The target was a bacterial POTRA domain-containing protein: MLVKRLMSLLLFAALMWAPAGPVMAGPRVSIVVKTILASQGSKFIDPNLSAVIKELQSVFRYSSYRLLNQNSMNLGMGEKGTVLLPGNRVLRIMLLGIAGKRVQLRLAIFKKKKKIFQTVTQLLNKNSIIVGGPRHRGGYLLFNIFTSF

The starting minibinder had 71 residues: DRELYEYLMENFFIVRQPSDYKGPITVEEVPEEGGKAIVIRAPGERILFFSKAGSFTDEDREAIRKFARLL

Computed backbone of the complex, before any changes:
Amino acid sequence: MLVKRLMSLLLFAALMWAPAGPVMAGPRVSIVVKTILASQGSKFIDPNLSAVIKELQSVFRYSSYRLLNQNSMNLGMGEKGTVLLPGNRVLRIMLLGIAGKRVQLRLAIFKKKKKIFQTVTQLLNKNSIIVGGPRHRGGYLLFNIFTSF
Amino acid sequence: DRELYEYLMENFFIVRQPSDYKGPITVEEVPEEGGKAIVIRAPGERILFFSKAGSFTDEDREAIRKFARLL
């Protein structure tokens, strides 16, 4: 007990007198989430989706794609961010690590606080993934998740 | 086939990732934490993961393989 108290005091005092190191700007990742409604019926491609439409159409064959919302976040190592999604859903993104040319993210979607989806993925700089799933307004939600660092 | 796309979207979360894969279209079940995923690898920078709660049924596998043939 006494030895632990003395060691704690010495560590605290040493931290108080240690020279302040340079403020390290740790690696940070910029993330842009586009929430997209994909549906059949009319033919419409939202002009705000022009940069991602080829990726969307490489997998999904809908006649209409509409941007519902766009959110940006900037995460450091171990940080998490949230995006409110349509239909009482939440997307949670956590930066798990950066290794070489890749970032590792954990993605989770909750509906009414219940996790309905989770994945761990790796992305190259200036790349994106698309997550598709929940029904919404006679169509389906797609999420384009773009990273840069 | 709209009926196929509706089945897939109703039953799975689908994740598209970029890839430099250039081989033939393949469909594989792979382990992941807490279960399995079904993965389609296709040329044109496409890797598709199909995820669901619980076990994949024969109907699930047939739908995913049918979708892979359309890619």

The site lay along a target strand containing Ile130 to Gly133, with which the binder's first strand paired through backbone hydrogen bonds. Target Glu55, Val59, Phe60 and Arg61 flanked it on one side, and Phe117, Gln118 and Thr119 on the other. All structures and effects reported here were computed by a predictive model, and none was measured.

## Candidate 1

The starting design, as incumbent, received Y5H, E6K, E10S and F13Q. Binder Tyr5 had hydrogen-bonded to target Arg61, Glu6 had grazed Tyr140, Glu10 had engaged Arg135 and Tyr140, and Phe13 had covered a patch around Phe117. Modelled binding held steady. The bond to Arg61 and the salt bridge to Arg135 disappeared, and Gln13 covered less surface. New contacts, including a salt bridge from binder Asp20 to target Arg102, may have compensated.

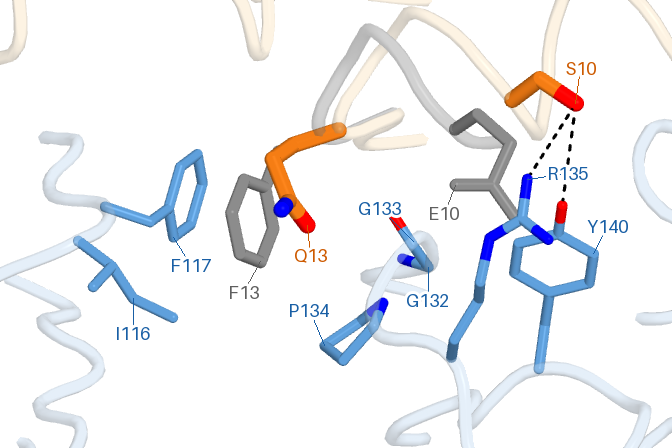
F13Q and E10S near target Phe117, Arg135 and Tyr140, with old side chains gray, new ones orange and target residues blue. Throughout, dashed lines are the polar contacts of just the one model drawn; the text follows the consensus of the predictions, so the two can differ.

## Candidate 2

E10Y, F13L, R16I and L70Y came next. Binder Arg16 had formed a salt bridge with target Glu55, and Leu70 had brushed Arg61. The predicted interaction persisted essentially unaltered. Ile16 lost the bridge but lay against target Val59, Phe60 and Ile130 and kept its backbone bond, suggesting that nonpolar contact could stand in for charge.

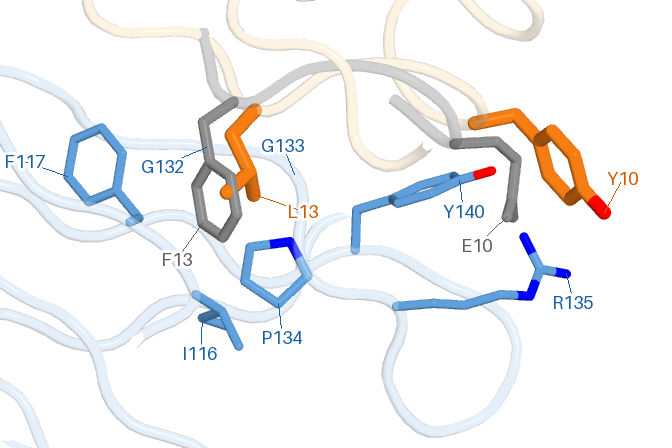
F13L and E10Y near target Phe117, Pro134 and Tyr140.

## Candidate 3

E10A and F13L were combined with P18V and F67W. Binder Pro18 had rested on target Asn127, while Phe67 had only skimmed Val59. The set was predicted to be neutral for binding. Val18 and Trp67 reproduced those contacts, and Ala10 gave up the bonds to target Arg135 and Tyr140, which again seemed dispensable.

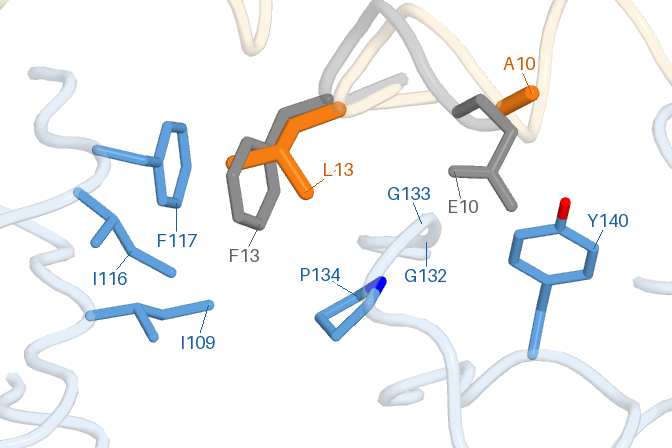
F13L and E10A near target Phe117, Gly133 and Tyr140.

## Candidate 4

This candidate carried E10Y, P18L, L48Y and L70G. Of the positions not yet varied, binder Leu48 had touched target Val59. Predicted affinity fell far below the incumbent's. Tyr48 still met Val59, and Leu18 drew back from target Asn127, changes too modest to explain the loss. Glycine may have destabilized the binder's second helix, but no mutation was isolated.

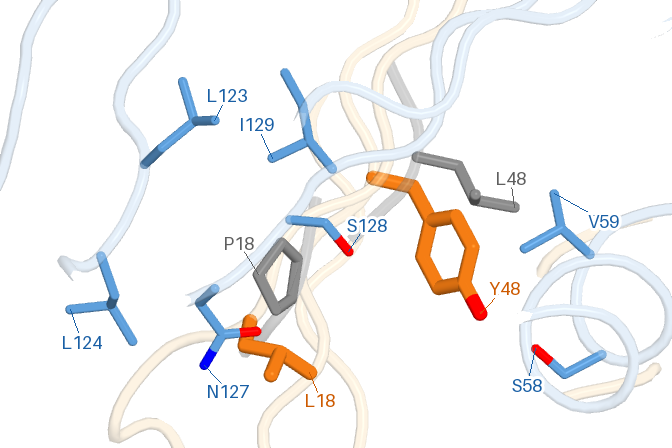
P18L and L48Y near target Val59, Leu124 and Asn127.

## Candidate 5

E6D shortened a binder side chain at the fringe of target Tyr140, and R16K replaced the arginine beside target Glu55, Val59 and Ile130. Modelled engagement of the target intensified, and this candidate became the incumbent. Lys16 retained both the salt bridge and the backbone bond. Binder Met9 gained target Tyr62, and binder Phe50 settled against Phe117 and Thr119. The binder may have seated itself better, although neither mutation could be credited alone.

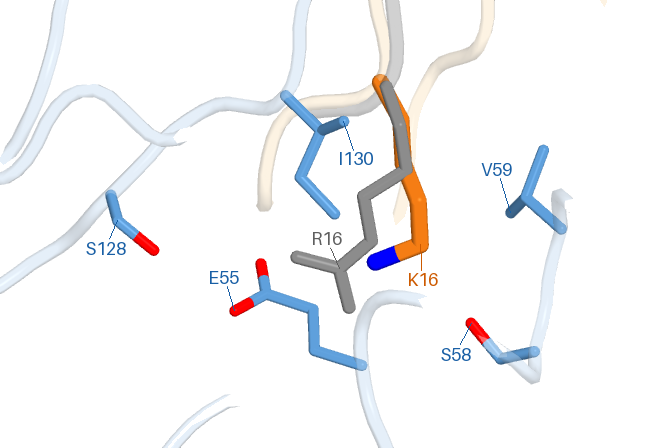
R16K beside target Glu55, Val59 and Ile130.

## Candidate 6

K16M and K52L replaced two binder lysines, the first paired with target Glu55 and the second hydrogen-bonded to the backbone of Gly133. In the model, they left the binder far worse at binding. Met16 kept the backbone pairing without the salt bridge, while Leu52 made no lasting contact. Since isoleucine had been tolerated at 16, the loss of Lys52, or of both lysines together, was the likelier cause.

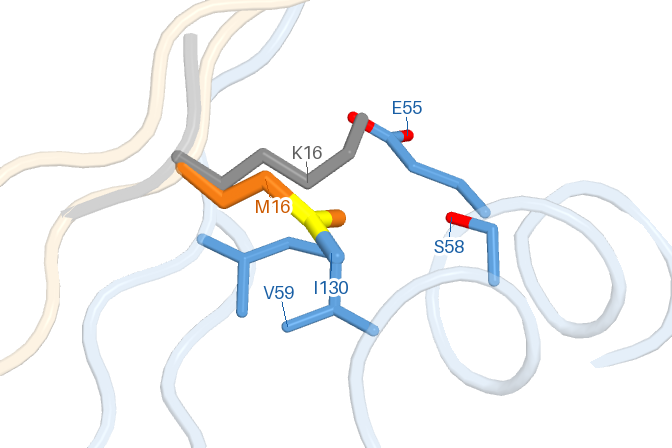
K16M beside target Glu55, Val59 and Ile130.

## Candidate 7

F12L and I14V altered the binder's first strand. Phe12 had grazed target Gly132 and Gly133, while Ile14 had touched Phe60 and bonded to the Gly132 backbone. Predicted binding stayed level. Val14 preserved both interactions, presumably because it shares isoleucine's nonpolar, β-branched shape, which suits strands.

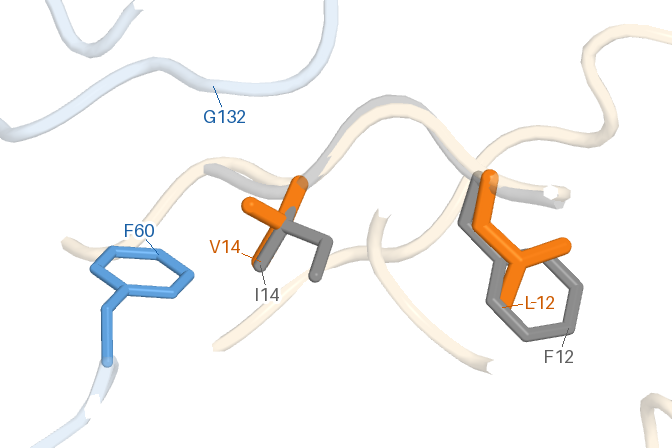
I14V and F12L near target Phe60 and Gly132.

## Candidate 8

I14S and V15W changed the same strand, where binder Val15 had nestled against target Phe117 and Val131. The predicted interaction weakened sharply. The model could not place the binder reliably, so its contacts were unknown. Serine plausibly offered too little nonpolar surface, or tryptophan was too bulky to let the strands pair.

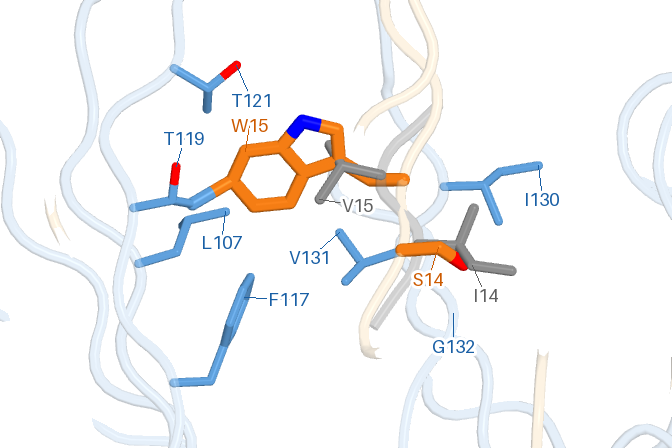
V15W and I14S near target Phe117, Val131 and Gly132.

## Candidate 9

E10D, Q17L, F50Y and F67S were introduced together. Binder Glu10 had bonded to target Arg135 and Tyr140, Gln17 to Thr121, while Phe50 had lain on Phe117 and Thr119, and Phe67 on Val59. The combination was predicted to be neutral. Asp10 kept its partners, and Tyr50 added a hydrogen bond to Thr119. That gain may have been offset, as Leu17 lost its hydrogen bond and Ser67 left the interface.

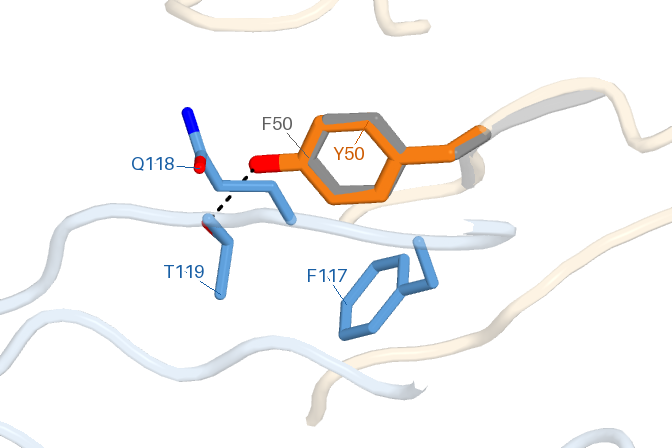
F50Y against target Phe117, Gln118 and Thr119.

## Candidate 10

R2K and F13Y replaced binder residues touching, respectively, target Gln40 and the patch of Ile116, Phe117 and Pro134. Predicted affinity showed no real departure from the incumbent's. Both substitutes kept those contacts and Tyr13 also reached target Gly133, as befitted conservative exchanges.

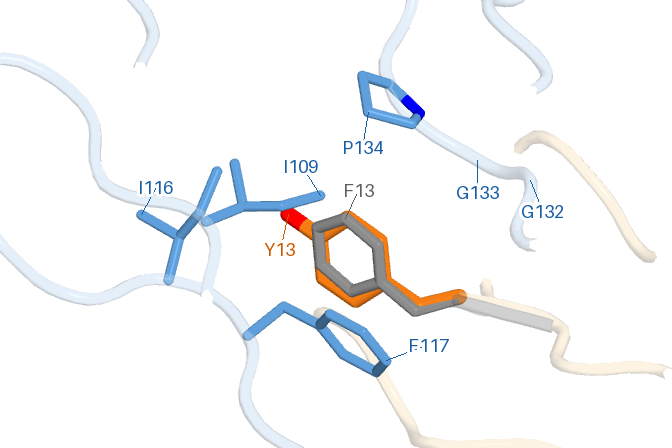
F13Y among target Ile116, Phe117, Gly133 and Pro134.

## Candidate 11

I14M and V15L substituted other nonpolar residues for the binder's contacts with target Phe60, Phe117 and Val131. Modelled engagement waned drastically, and no trustworthy arrangement of the complex emerged. Taken with candidates 7 and 8, this suggested that greasiness was insufficient, and that one or both positions needed a compact, β-branched side chain.

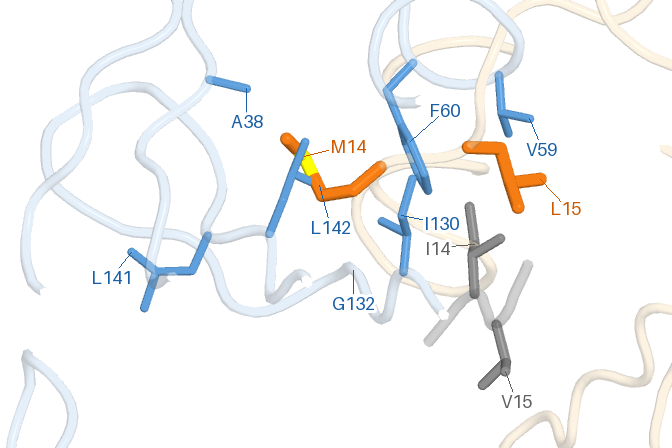
I14M and V15L, laid onto the earlier design's pose, near target Phe60, Ile130 and Gly132.

## Candidate 12

M9P and I47P placed prolines in the binder's first helix and fourth strand. Met9 had lain among target Phe60, Tyr62, Gly132 and Tyr140, whereas Ile47 had only brushed Val59. The model rated the variant a much poorer binder. The pose shifted, neither proline held a contact, and binder Tyr5 moved from target Arg61 to Phe60 and Tyr140. Lacking a backbone NH, proline probably disturbed the fold, besides removing methionine's nonpolar surface.

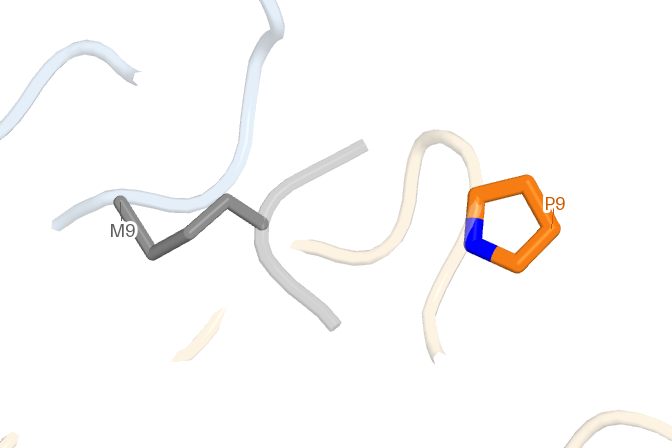
M9P, with the old binder laid onto the new pose and no target residue close enough to draw.

## Candidate 13

K16Y replaced the binder's partner for target Glu55, and G34F a loop glycine that hardly reached Gln118. Computed binding remained about the same. Tyr16 lost the salt bridge but kept target Val59 and the Ile130 backbone bond, while Phe34 spread across target Lys115, Ile116, Phe117 and Gln118. The loss and the gain may have cancelled.

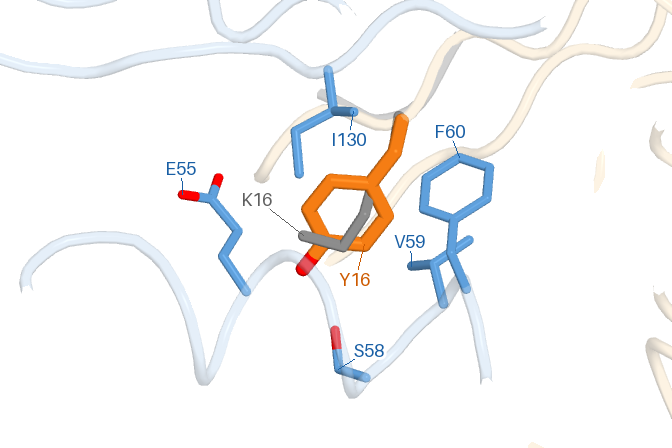
K16Y near target Glu55, Val59 and Ile130.

## Candidate 14

This candidate bore R2Y, E10N, E33Y and F67V. Binder Glu33 had formed a salt bridge with target Arg106 and a hydrogen bond with Gln118; the other positions had met Gln40, Arg135 with Tyr140, and Val59. The predicted interaction was little altered. Tyr33 and Asn10 hydrogen-bonded to target Arg106 and Arg135 respectively, suggesting that neutral polar groups could serve these arginines. Val67 lost contact.

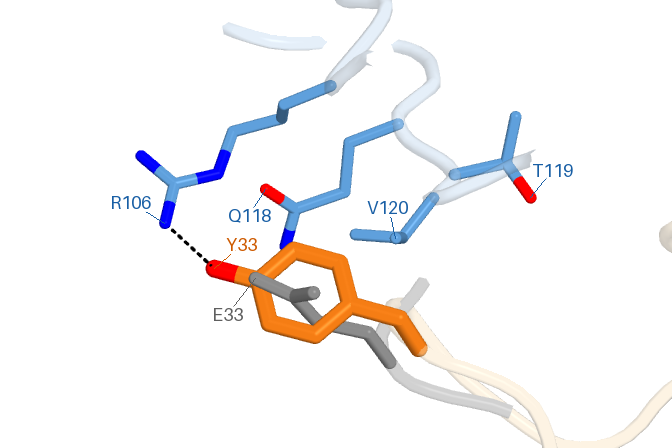
E33Y near target Arg106, Gln118, Thr119 and Val120.

## Candidate 15

D6S, E10D, F13Y and Q17N were applied to binder residues facing target Tyr140, Arg135, Phe117 and Thr121, respectively. They were predicted to have no clear effect on binding. Most contacts survived, and Asn17 added a bond to the backbone of target Gln122. Binder Met9 lost target Tyr62 and Val15 lost Phe117, perhaps balancing that addition.

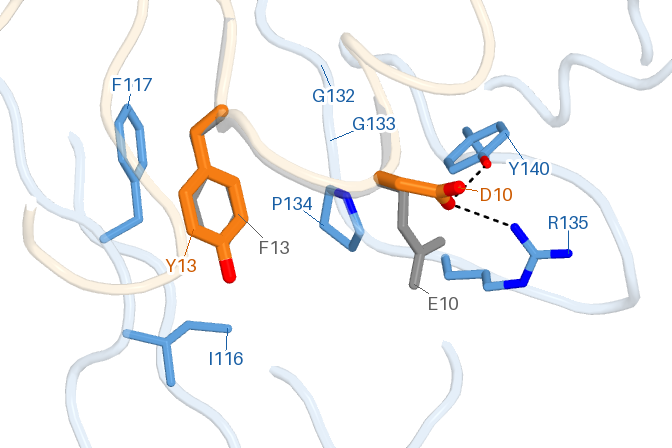
F13Y and E10D near target Phe117, Arg135 and Tyr140.

## Candidate 16

D6E, which restored the original residue, was combined with P31D, G34F and F50Y. Binder Asp6 and Gly34 had made only glancing contacts, Pro31 had made no persistent one, and Phe50 had rested on target Phe117 and Thr119. Predicted affinity improved, making this candidate the incumbent. Glu6 and Asp31 stayed clear of the target, but Phe34 covered target Lys115 through Gln118, and Tyr50 hydrogen-bonded to Thr119. The two rings probably broadened the interface around Phe117. Each had appeared earlier in a neutral candidate, however, and neither was tested alone.

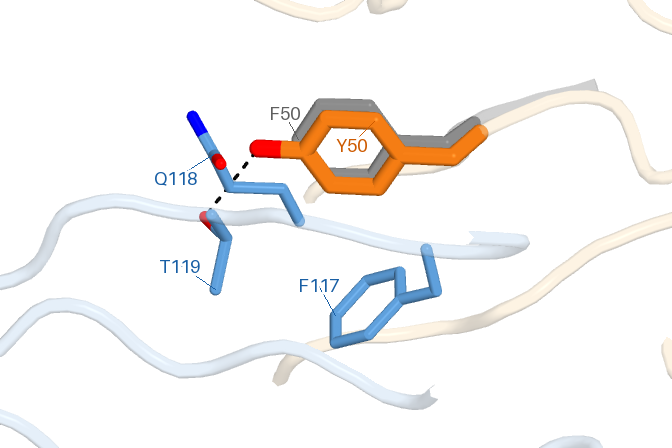
F50Y beside target Phe117, Gln118 and Thr119.

## Candidate 17

E10W, K16E, E33D and F34H were made in the new incumbent. Binder Glu10 had by then only skimmed target Arg135 and Tyr140, Lys16 and Glu33 had formed salt bridges with Glu55 and Arg106, and Phe34 had covered Lys115 through Gln118. Modelled engagement collapsed, leaving the binder's placement uncertain. Repulsion between binder Glu16 and target Glu55 was a plausible cause, though the other mutations could have contributed.

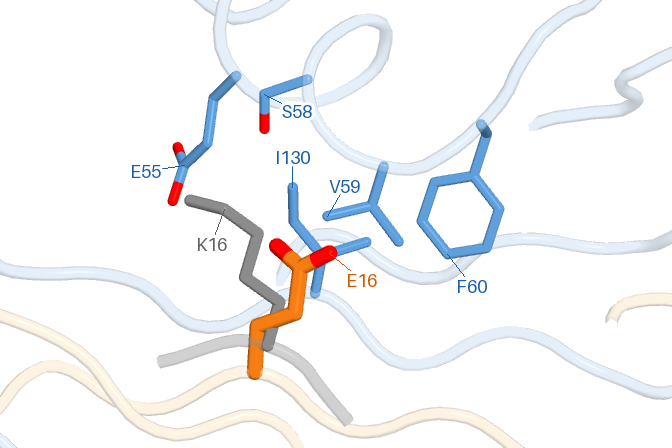
K16E, laid onto the earlier design's pose, near target Glu55, Val59 and Ile130.

## The final design and the target's preferences

Candidate 16 was the best overall, with a confidently modelled interface and far better predicted binding than the starting design. It carried forward R16K, P31D, G34F and F50Y: DRELYEYLMENFFIVKQPSDYKGPITVEEVDEEFGKAIVIRAPGERILFYSKAGSFTDEDREAIRKFARLL

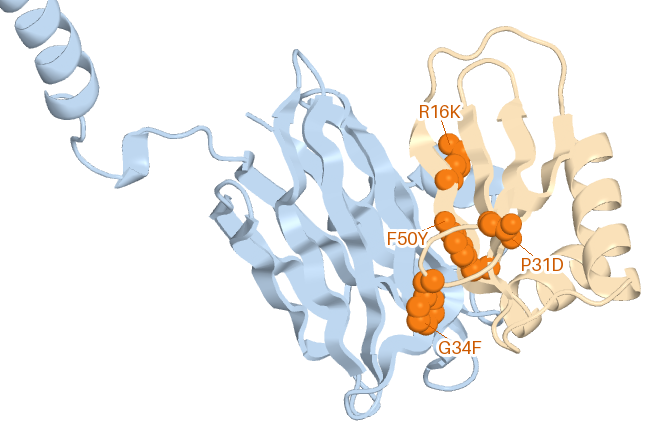
The final complex, with the target pale blue, the binder pale orange and side chains differing from the start as orange spheres.

The predictions favored a binder strand paired through positions 14 and 16 with the backbone of target Gly132 and Ile130. Compact, β-branched residues suited its core, with isoleucine or valine at binder position 14 and valine at 15. Lysine at 16 complemented target Glu55, although some uncharged residues were tolerated. On one flank, binder Met9 supplied nonpolar contact to target Phe60, Tyr62 and Tyr140. On the other, the model favored aromatic residues at binder positions 34 and 50 around target Phe117, with a hydroxyl for Thr119, and keeping binder Lys52 for the backbone of target Gly133. Binder positions 10, 13, 17 and 67 accepted varied side chains.

The predictions argued against reshaping binder positions 14 and 15 together, placing an acid opposite target Glu55, removing both Lys16 and Lys52, and putting proline into the binder's helices or strands. The set containing P18L, L48Y and L70G was also disfavored. Each warning rested on combined mutations, so the responsibility of any single residue remained an inference.